# Antibody Fv mutations against an AsnC/Lrp ligand-binding domain

The target is a transcription regulator AsnC/Lrp ligand-binding domain-containing protein from Nitrososphaerota.

Target sequence, possibly one domain of the protein: MEKSSVTYAPPEAAFIMINCEMGYELSVEEELRNITGITEIERTIGNYDIVAKVEVQSVKTLRDIITFKIRRIKEVRSTTTLMCIDSTLPMIAQ

Starting Fv, numbered sequentially along the heavy (H:) and light (L:) chains: VH: QVQLQETGGGLVQPGASMKLSCKASGFTITSYIMYWVRQRPGQGLEWVAWIDMDSGRTDYNDKVKGRATITRDTSSNTAYLQMSSLTSEDTAVYYCAREGLGLDYWGQGTTVTVSS VL: DIVLTQTPLTLPVSPGQRATISCRASQSLTEQLGNYLQWYQQKPGQPPKLLVYWGTNLFSGVPARFSGSGSGTDFTLTIHPVEPEDFATYFCQQDFQTPQTFGGGTKLEIK

Predicted structure:
């Protein structure tokens, strides 16, 4: 127990890979900033236009954010979800 | 004891408006997406609209877009569906439902009949 | 819009037997978060009741004789053994994207 405060990291974290209509990346980024639960947003070069990190307490909340908040943004063409490996899960490190 | 109760149905004339209410008890609706779903006589289920009770954002089925408004009153734990320009195709049982793990709780429904 | 096609439309079955109801989606309802597909039971004069959420998870209080399976575009609700109270209409529903849509229903009837 190295931390002095008992603060749980949200048990569900994911990166949402977003492709936008051409030329709308900045406006989509601005809409994403207004969504509670999105903790990081980066515009990217490559197969995706934006990567957003979502950190929430439940899979239900994560699914609601994707369906009712991100995918409703008019200029969002598609999303792809990559679930984060939770540090509390039994995982083989390295 | 999560409960939802719809009111406001009845017989209406074509071209009229209606306002349906969905009162929730046993939970606070501000944490949920609330749906209106309808069922025409002898037919299946059709989504009408949803509202994100936290933000007030909404979306509507194209069949009702432009003549439907879904609203909320968080102080009374109630959601509303208002529709105008009613036709016989709007005759249905109207349900409200809560988006939890799917639509996990539904009201008993309120019947709207649009006379010819 | 995502179209959900249920088969059969009517399923006659005797109590004690297995009932299998299919829902086919016009596009995949599966991503890394799992399935965006639910199953509901509706009896005449009653609202629908949630049976299965996210394709395979049994909702609280639903008897273990109900199960959901499948992924992608093909989903199945199974009832085994069928009990007299299970004769009803069953709907699948997707919440992958708006407009959220329902299948046309499968009426489970006594044989």
């Amino acid at each position: 127990m190295e931390k002095s405060s008992v603060t749980y990291a949200p048990p569900e974290a994911a990166f949402i890979m977003i492709n936008c209509e051409m030329g709308y990346e900045l406006s989509v980024e601005e809409e994403l900033r207004n969504i509670t639960g999105i903790t990081e947003i980066e515009r990217t070069i490559g197969n995706y236009d934006i990567v957003a990190k979502v950190e929430v307490q439940s899979v239900k909340t994560l699914r609601d954010i994707i369906t009712f908040k991100i995918r409703r943004i008019k200029e969002v063409r598609s999303t792809t979800t990559l679930m984060c490996i939770d540090s509390t899960l039994p995982m083989i490190a390295q | 004891q999560v409960q939802l109760q719809e009111t406001g149905g009845g017989l209406v004339q074509p071209g009229a408006s209606m306002k349906l209410s969905c009162k929730a008890s046993g939970f606070t609706i501000t944490s949920y997406i609330m749906y209106w779903v309808r069922q025409r006589p002898g037919q299946g289920l059709e989504w009408v609209a949803w509202i994100d009770m936290d933000s007030g954002r909404t979306d509507y089925n194209d069949k009702v877009k432009g003549r439907a408004t879904i609203t909320r009153d968080t102080s009374s734990n109630t959601a509303y569906l208002q529709m105008s320009s009613l036709t016989s195709e709007d005759t249905a049982v109207y349900y409200c439902a809560r988006e939890g793990l799917g639509l996990d709780y539904w009201g008993q429904g309120t019947t709207v009949t649009v006379s010819s | 819009d995502i179209v959900l096609t249920q088969t059969p439309l009517t399923l006659p079955v005797s109590p004690g037997q297995r009932a299998t109801i299919s829902c086919r989606a016009s596009q995949s309802l599966t991503e890394q978060l799992g399935n965006y597909l639910q199953w509901y039971q509706q009896k005449p004069g009653q609202p629908p009741k949630l049976l299965v959420y996210w394709g395979t998870n049994l909702f609280s209080g639903v008897p273990a004789r109900f199960s959901g399976s499948g992924s992608g575009t093909d989903f199945t609700l199974t009832i085994h053994p069928v009990e007299p109270e299970d004769f009803a209409t069953y709907f699948c529903q997707q919440d992958f994207q708006t407009p959220q849509t329902f299948g046309g229903g499968t009426k489970l009837e006594i044989k």

However plausible they seem, all structures and binding effects described here are computed, not measured.

## Design 1: L:Q32Y

L:Q32, in CDR-L1, rests against T81 on a strand of the target. Following its mutation to tyrosine, predicted affinity turns out far lower than that of the starting Fv, which remains the working design.

The variant cannot be placed reliably on the target, so its contacts are unknown. A rigid aromatic ring may be hard to accommodate where a flexible amide lay beside the strand.

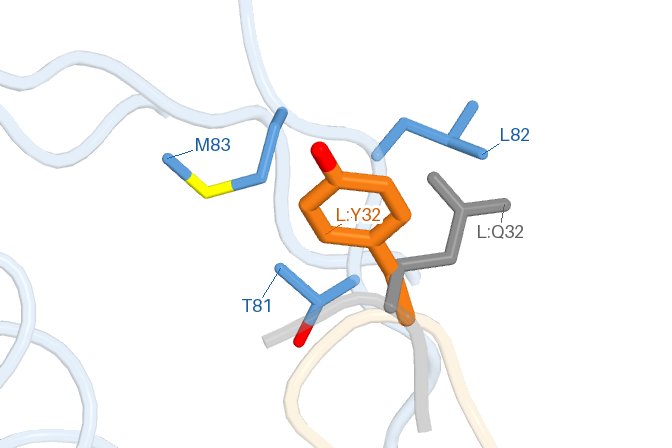
L:Q32Y near target T81, L82 and M83, with the old side chain in gray, the new one in orange and target residues in blue. Only one of the repeated predictions is pictured each time, with dashes for its possible hydrogen bonds; some don't hold up in repeat predictions, and the text doesn't count them.

## Design 2: H:G100I

H:G100, in CDR-H3, only grazes target K60. The calculations indicate that isoleucine here disfavors complex formation, and the mutation is dropped.

The new side chain brushes target K60, D64 and F68 without settling against any of them, while L:W54 loses contact with target V59. Isoleucine probably restricts a loop that glycine left flexible and buries too little surface to compensate.

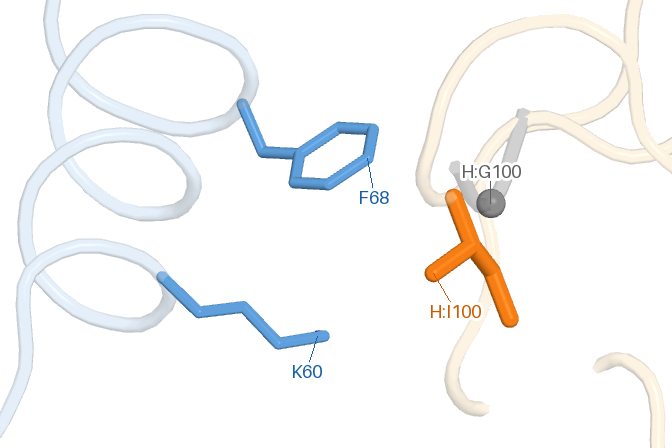
H:G100I with target K60 and F68, the old binder superposed on the new pose.

## Design 3: L:F96P

L:F96, in CDR-L3, lies against R71 on a target helix and hydrogen-bonds to it through the backbone. Set against the working design, the proline variant is predicted to bind far more poorly and is discarded.

No dependable pose emerges. An aromatic face is a good partner for arginine's flat, charged guanidinium group, and its removal is a likely cost. Proline also constrains the backbone, which could disturb the hydrogen bond.

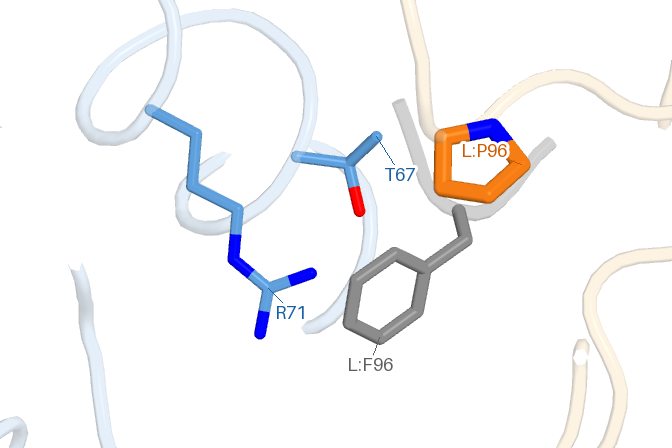
L:F96P with target T67 and R71.

## Design 4: L:Y36R

L:Y36, in CDR-L1, leans on the target's helical R63. With arginine in its place, the binder is expected to underperform the working design by a wide margin, so the tyrosine stays.

The model yields no trustworthy arrangement of the complex. The mutation trades a ring for a positive charge beside a helix bearing R63 and R71, making repulsion a reasonable explanation.

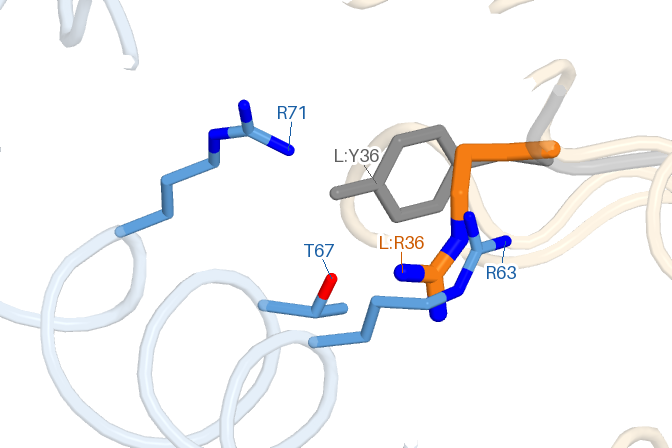
L:Y36R with target R63, T67 and R71, the variant superposed on the earlier design's pose.

## Design 5: H:W50K + L:G34Q

H:W50, in CDR-H2, contacts target F68 and R72, while L:G34, in CDR-L1, just reaches target R63. The predicted effect of the pair on affinity is strongly detrimental, and neither mutation is kept.

The binding mode becomes uncertain. Lysine replaces a broad ring with a positive charge near target R72, and glutamine may crowd a loop position that had no side chain. Either could be responsible.

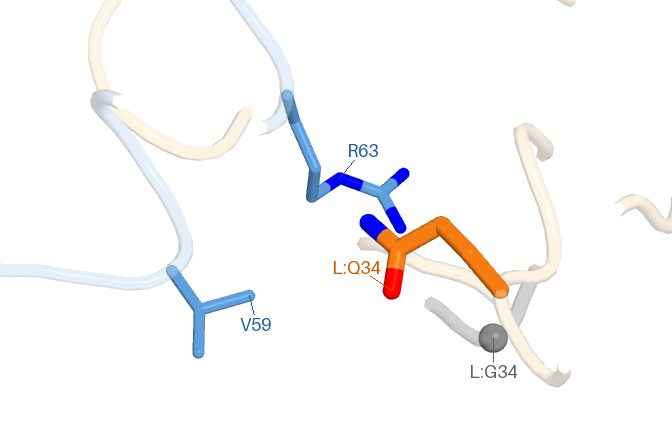
L:G34Q with target V59 and R63, the variant superposed on the earlier design's pose.

## Design 6: H:I33Y

H:I33, in CDR-H1, makes a hydrophobic contact with target F68. For this binder, tyrosine at that position is predicted to hinder binding, and the working design is unchanged.

No convincing pose is obtained. Although two aromatic rings can pair well, this site may suit the compact, branched shape of isoleucine better than a long ring with a polar tip.

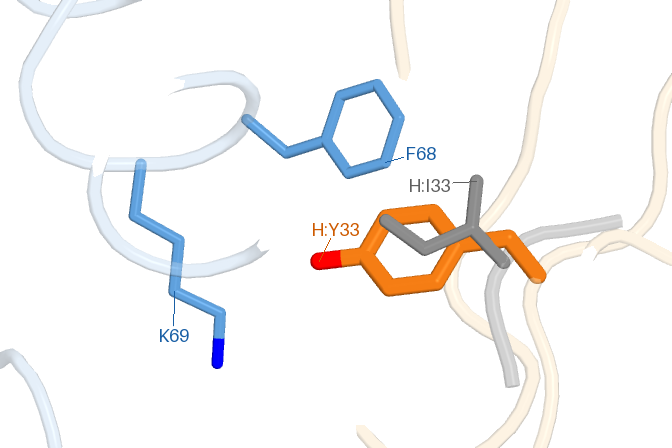
H:I33Y with target F68 and K69.

## Design 7: H:I33N + H:L101F

H:I33 sits against target F68, and H:L101, in CDR-H3, against target K60. Computed affinity following these two mutations turns out much lower, and both are rejected.

The variant's placement is too uncertain to assign contacts. Asparagine offers F68 a polar amide in place of hydrocarbon, and phenylalanine demands more room than leucine, but their effects cannot be separated.

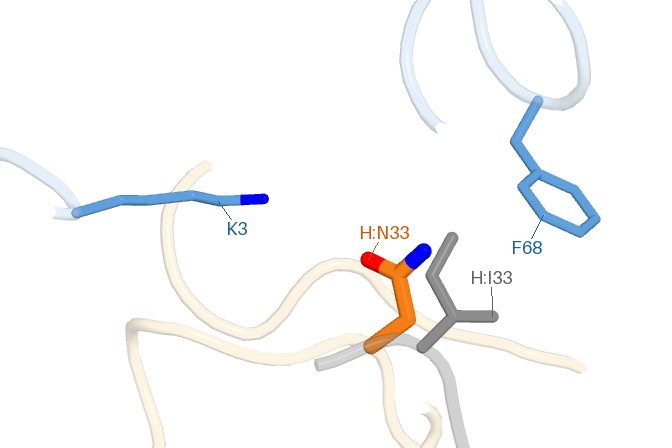
H:I33N with target K3 and F68.

## Design 8: L:D95N

L:D95, in CDR-L3, has only glancing contact with target R63 and T67. The calculations indicate that asparagine here favors complex formation, and this variant becomes the working design.

L:N95 itself merely skims target T67, F68 and R72, but the pose shifts. Salt bridges form from H:D54 to target K69, from H:R57 to target E31, and from H:E99 to target R72. The like-charge approach of H:R57 to R72 disappears, as do the contacts of H:Y35 and H:W50 with F68.

The predicted gain probably comes from this better pairing of charges across the interface. The local contacts do not explain why neutralizing L:D95 brings it about.

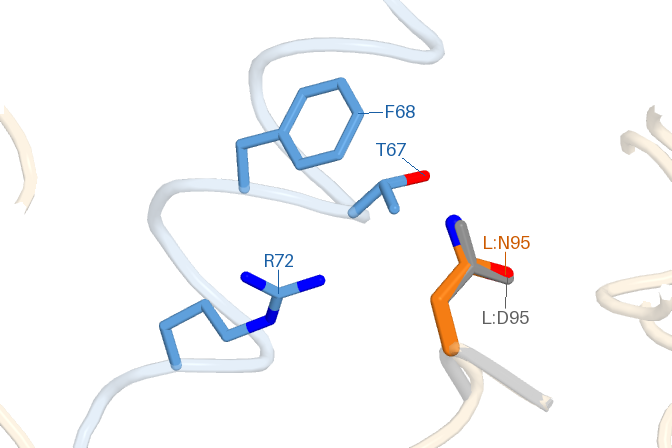
L:D95N with target T67, F68 and R72, the old binder superposed on the new pose.

## Design 9: H:I33W + L:F96L

In the new pose, H:I33 touches both F68 and R72 of the target, and L:F96 retains its packing and backbone hydrogen bond with target R71. Compared with the working design, the double mutant is predicted to be far inferior and is set aside.

H:W33 reaches the same residues as isoleucine did, but L:L96 hardly meets R71, and L:E31 loses its hydrogen bonding to target T81. Renewed contacts of H:L101 with target K60, and of L:N35 and L:Y36 with target R63, apparently do not compensate. The weakened hold on R71 is a plausible cause, though tryptophan's bulk may also contribute.

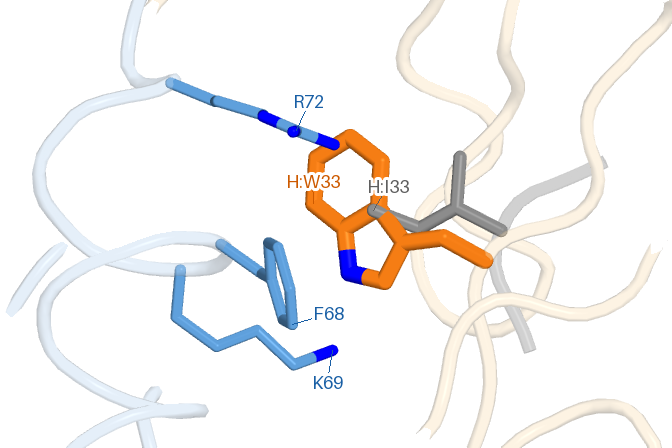
H:I33W with target F68, K69 and R72.

## Design 10: L:F96T

This design changes only L:F96, whose ring lies against target R71. With threonine there, the binder is expected to fall well behind the working design, so phenylalanine is retained.

L:T96 keeps the backbone hydrogen bond and adds another to R71, but the packing is gone. Hydrogen bonds from L:Q32 to the backbone of target T81 and from L:Y36 to target T67 also vanish. Together with the proline and leucine variants, this suggests that the position needs a broad ring against the arginine, for which extra hydrogen bonding is no substitute.

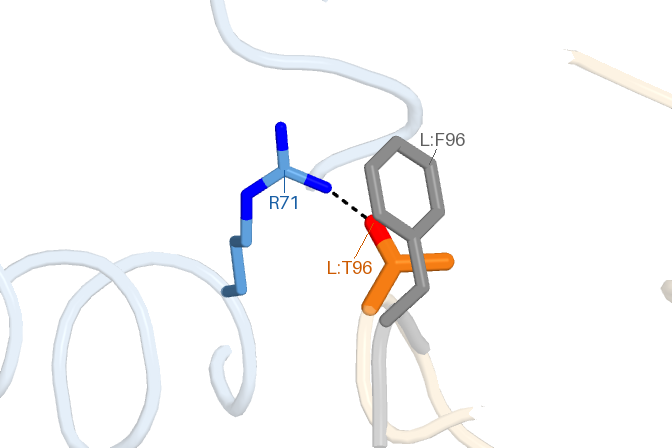
L:F96T with target R71.

## Design 11: H:T58W + L:W54Q

H:T58, in CDR-H2, has no persistent target contact, and L:W54, in CDR-L2, by now only brushes target R63. The computed effect on affinity is beneficial, and both mutations join L:D95N in the working design.

H:W58 likewise makes no lasting contact, whereas L:Q54 settles against R63. L:N35 regains its backbone hydrogen bond to that arginine and L:Y36 its packing, while L:Q32 loses its bond to the backbone of target T81. A slimmer side chain may let the light-chain loops close around R63, but neither mutation is tested alone, so the credit belongs to the pair.

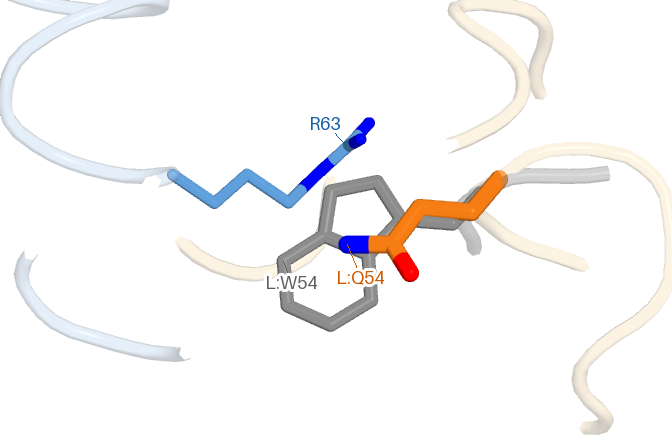
L:W54Q with target R63.

## Design 12: L:Q97Y

L:Q97, in CDR-L3, makes only faint contact with target R71 and R77. For this binder, tyrosine is predicted to help binding greatly, and it is added to the working design.

L:Y97 lies against target R71 and S78 and hydrogen-bonds to the backbone of target T79. Meanwhile, L:E31 recovers a salt bridge with R71, and L:Y36 exchanges its hydrogen bond to target T67 for one to R71. L:Q32 no longer rests on target T81, so that contact appears dispensable.

Tyrosine probably suits this site because it can bridge helix and strand, offering a ring to the arginine and a hydroxyl to the exposed backbone.

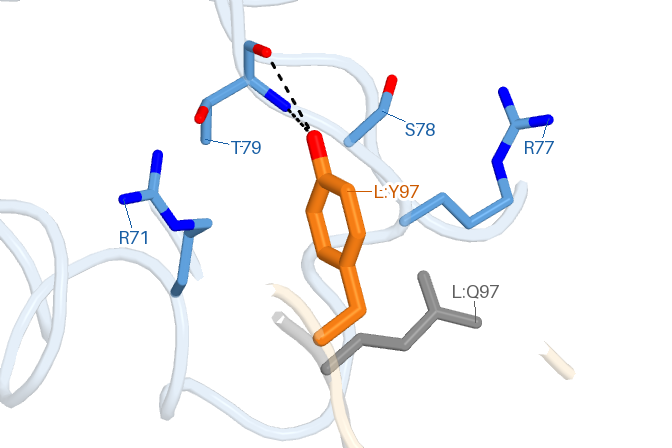
L:Q97Y with target R71, R77, S78 and T79.

## Design 13: L:E31D + L:N35G

In CDR-L1, L:E31 forms a salt bridge with target R71 and a hydrogen bond with target T81, while L:N35 makes a backbone hydrogen bond with target R63. Predicted affinity following the two mutations turns out sharply lower, and neither is adopted.

No reliable pose is found. Aspartate preserves the charge but may be too short to reach both partners, and glycine could loosen the loop beside R63. Their separate contributions are unknown.

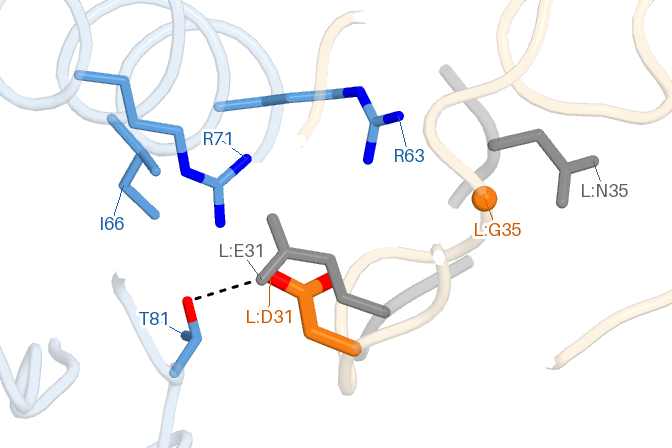
L:E31D + L:N35G with target R63, I66, R71 and T81.

## Design 14: H:I33P

H:I33 still lies against target F68 and R72. The calculations indicate that proline here strongly disfavors complex formation, so isoleucine remains.

H:P33 only grazes F68 and no longer reaches R72, and it may also distort the backbone. Tyrosine, asparagine and tryptophan fare poorly here too, although the last two come with other mutations. The site seems to call for a medium-sized aliphatic side chain.

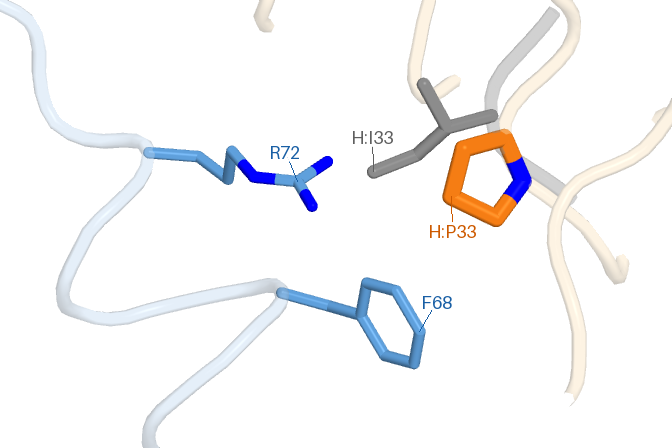
H:I33P with target F68 and R72.

## Design 15: L:E31K + L:Q54N

L:E31 links target R71 and T81, and L:Q54 rests against target R63. Set against the working design, this variant shows far inferior modelled binding and is not carried forward.

Its position on the target is unresolved. Lysine puts a positive charge where an acid paired with R71, and asparagine may fall short of R63. Both variants that replace L:E31 are consistent with a need for glutamate's charge and length, but neither isolates that position.

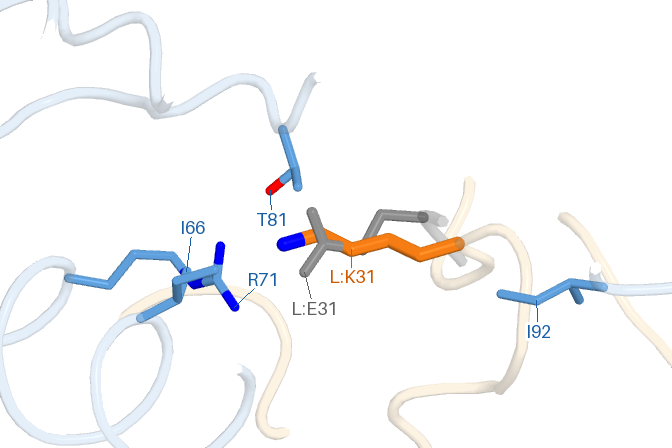
L:E31K with target I66, R71, T81 and I92, the variant superposed on the earlier design's pose.

## The final design

The best design overall is design 12, carrying H:T58W + L:W54Q + L:D95N + L:Q97Y. It is predicted to bind far better than the starting Fv, and its interface is modelled with confidence.

Final sequence: VH: QVQLQETGGGLVQPGASMKLSCKASGFTITSYIMYWVRQRPGQGLEWVAWIDMDSGRWDYNDKVKGRATITRDTSSNTAYLQMSSLTSEDTAVYYCAREGLGLDYWGQGTTVTVSS VL: DIVLTQTPLTLPVSPGQRATISCRASQSLTEQLGNYLQWYQQKPGQPPKLLVYQGTNLFSGVPARFSGSGSGTDFTLTIHPVEPEDFATYFCQQNFYTPQTFGGGTKLEIK

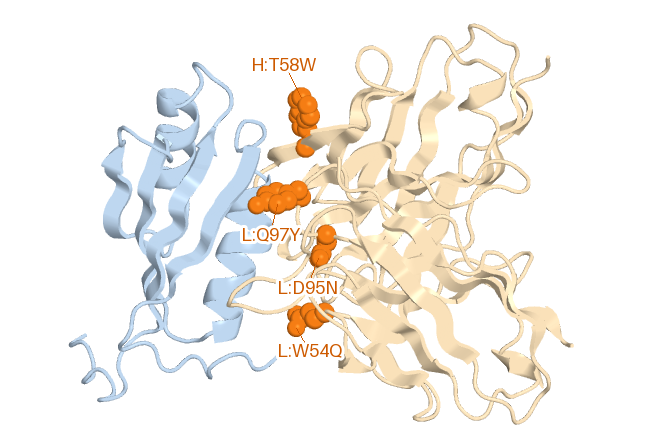
The whole final complex, with the target in pale blue, the binder in pale orange and the side chains that differ from the start as orange spheres.

## What this target wants from a binder

The predictions favor a binder that surrounds target R71 with aromatic rings and an acid. L:F96, L:Y36 and L:Y97 supply the rings, and L:E31 the charge. L:Y97 and L:E31 also reach the neighboring strand, at target T79 and T81 respectively.

Target R63 is met by L:Y36, L:Q54 and backbone hydrogen bonds with L:L33 and L:N35. L:L33 also covers target L62, T81 and M83, although it is never varied here.

On the heavy-chain side, the models favor isoleucine at H:I33 against target F68 and R72, with H:W50 also contacting R72. Complementary charges surround this patch: H:D52 and H:D54 pair with target K69, H:E99 with R72, H:D59 with K74, and H:R57 with target E31. The predicted preference for neutral L:N95 over aspartate shows that an acid is not useful everywhere, even on this basic surface.

The predictions argue against placing positive charges beside the target's arginines, giving up the ring at L:F96, or putting proline at either that position or H:I33. They also disfavor tyrosine at L:Q32 and H:I33 and isoleucine at H:G100. The added bulk with the clearest predicted benefit is that of L:Y97, which finds both a surface to lie against and a hydrogen-bond partner.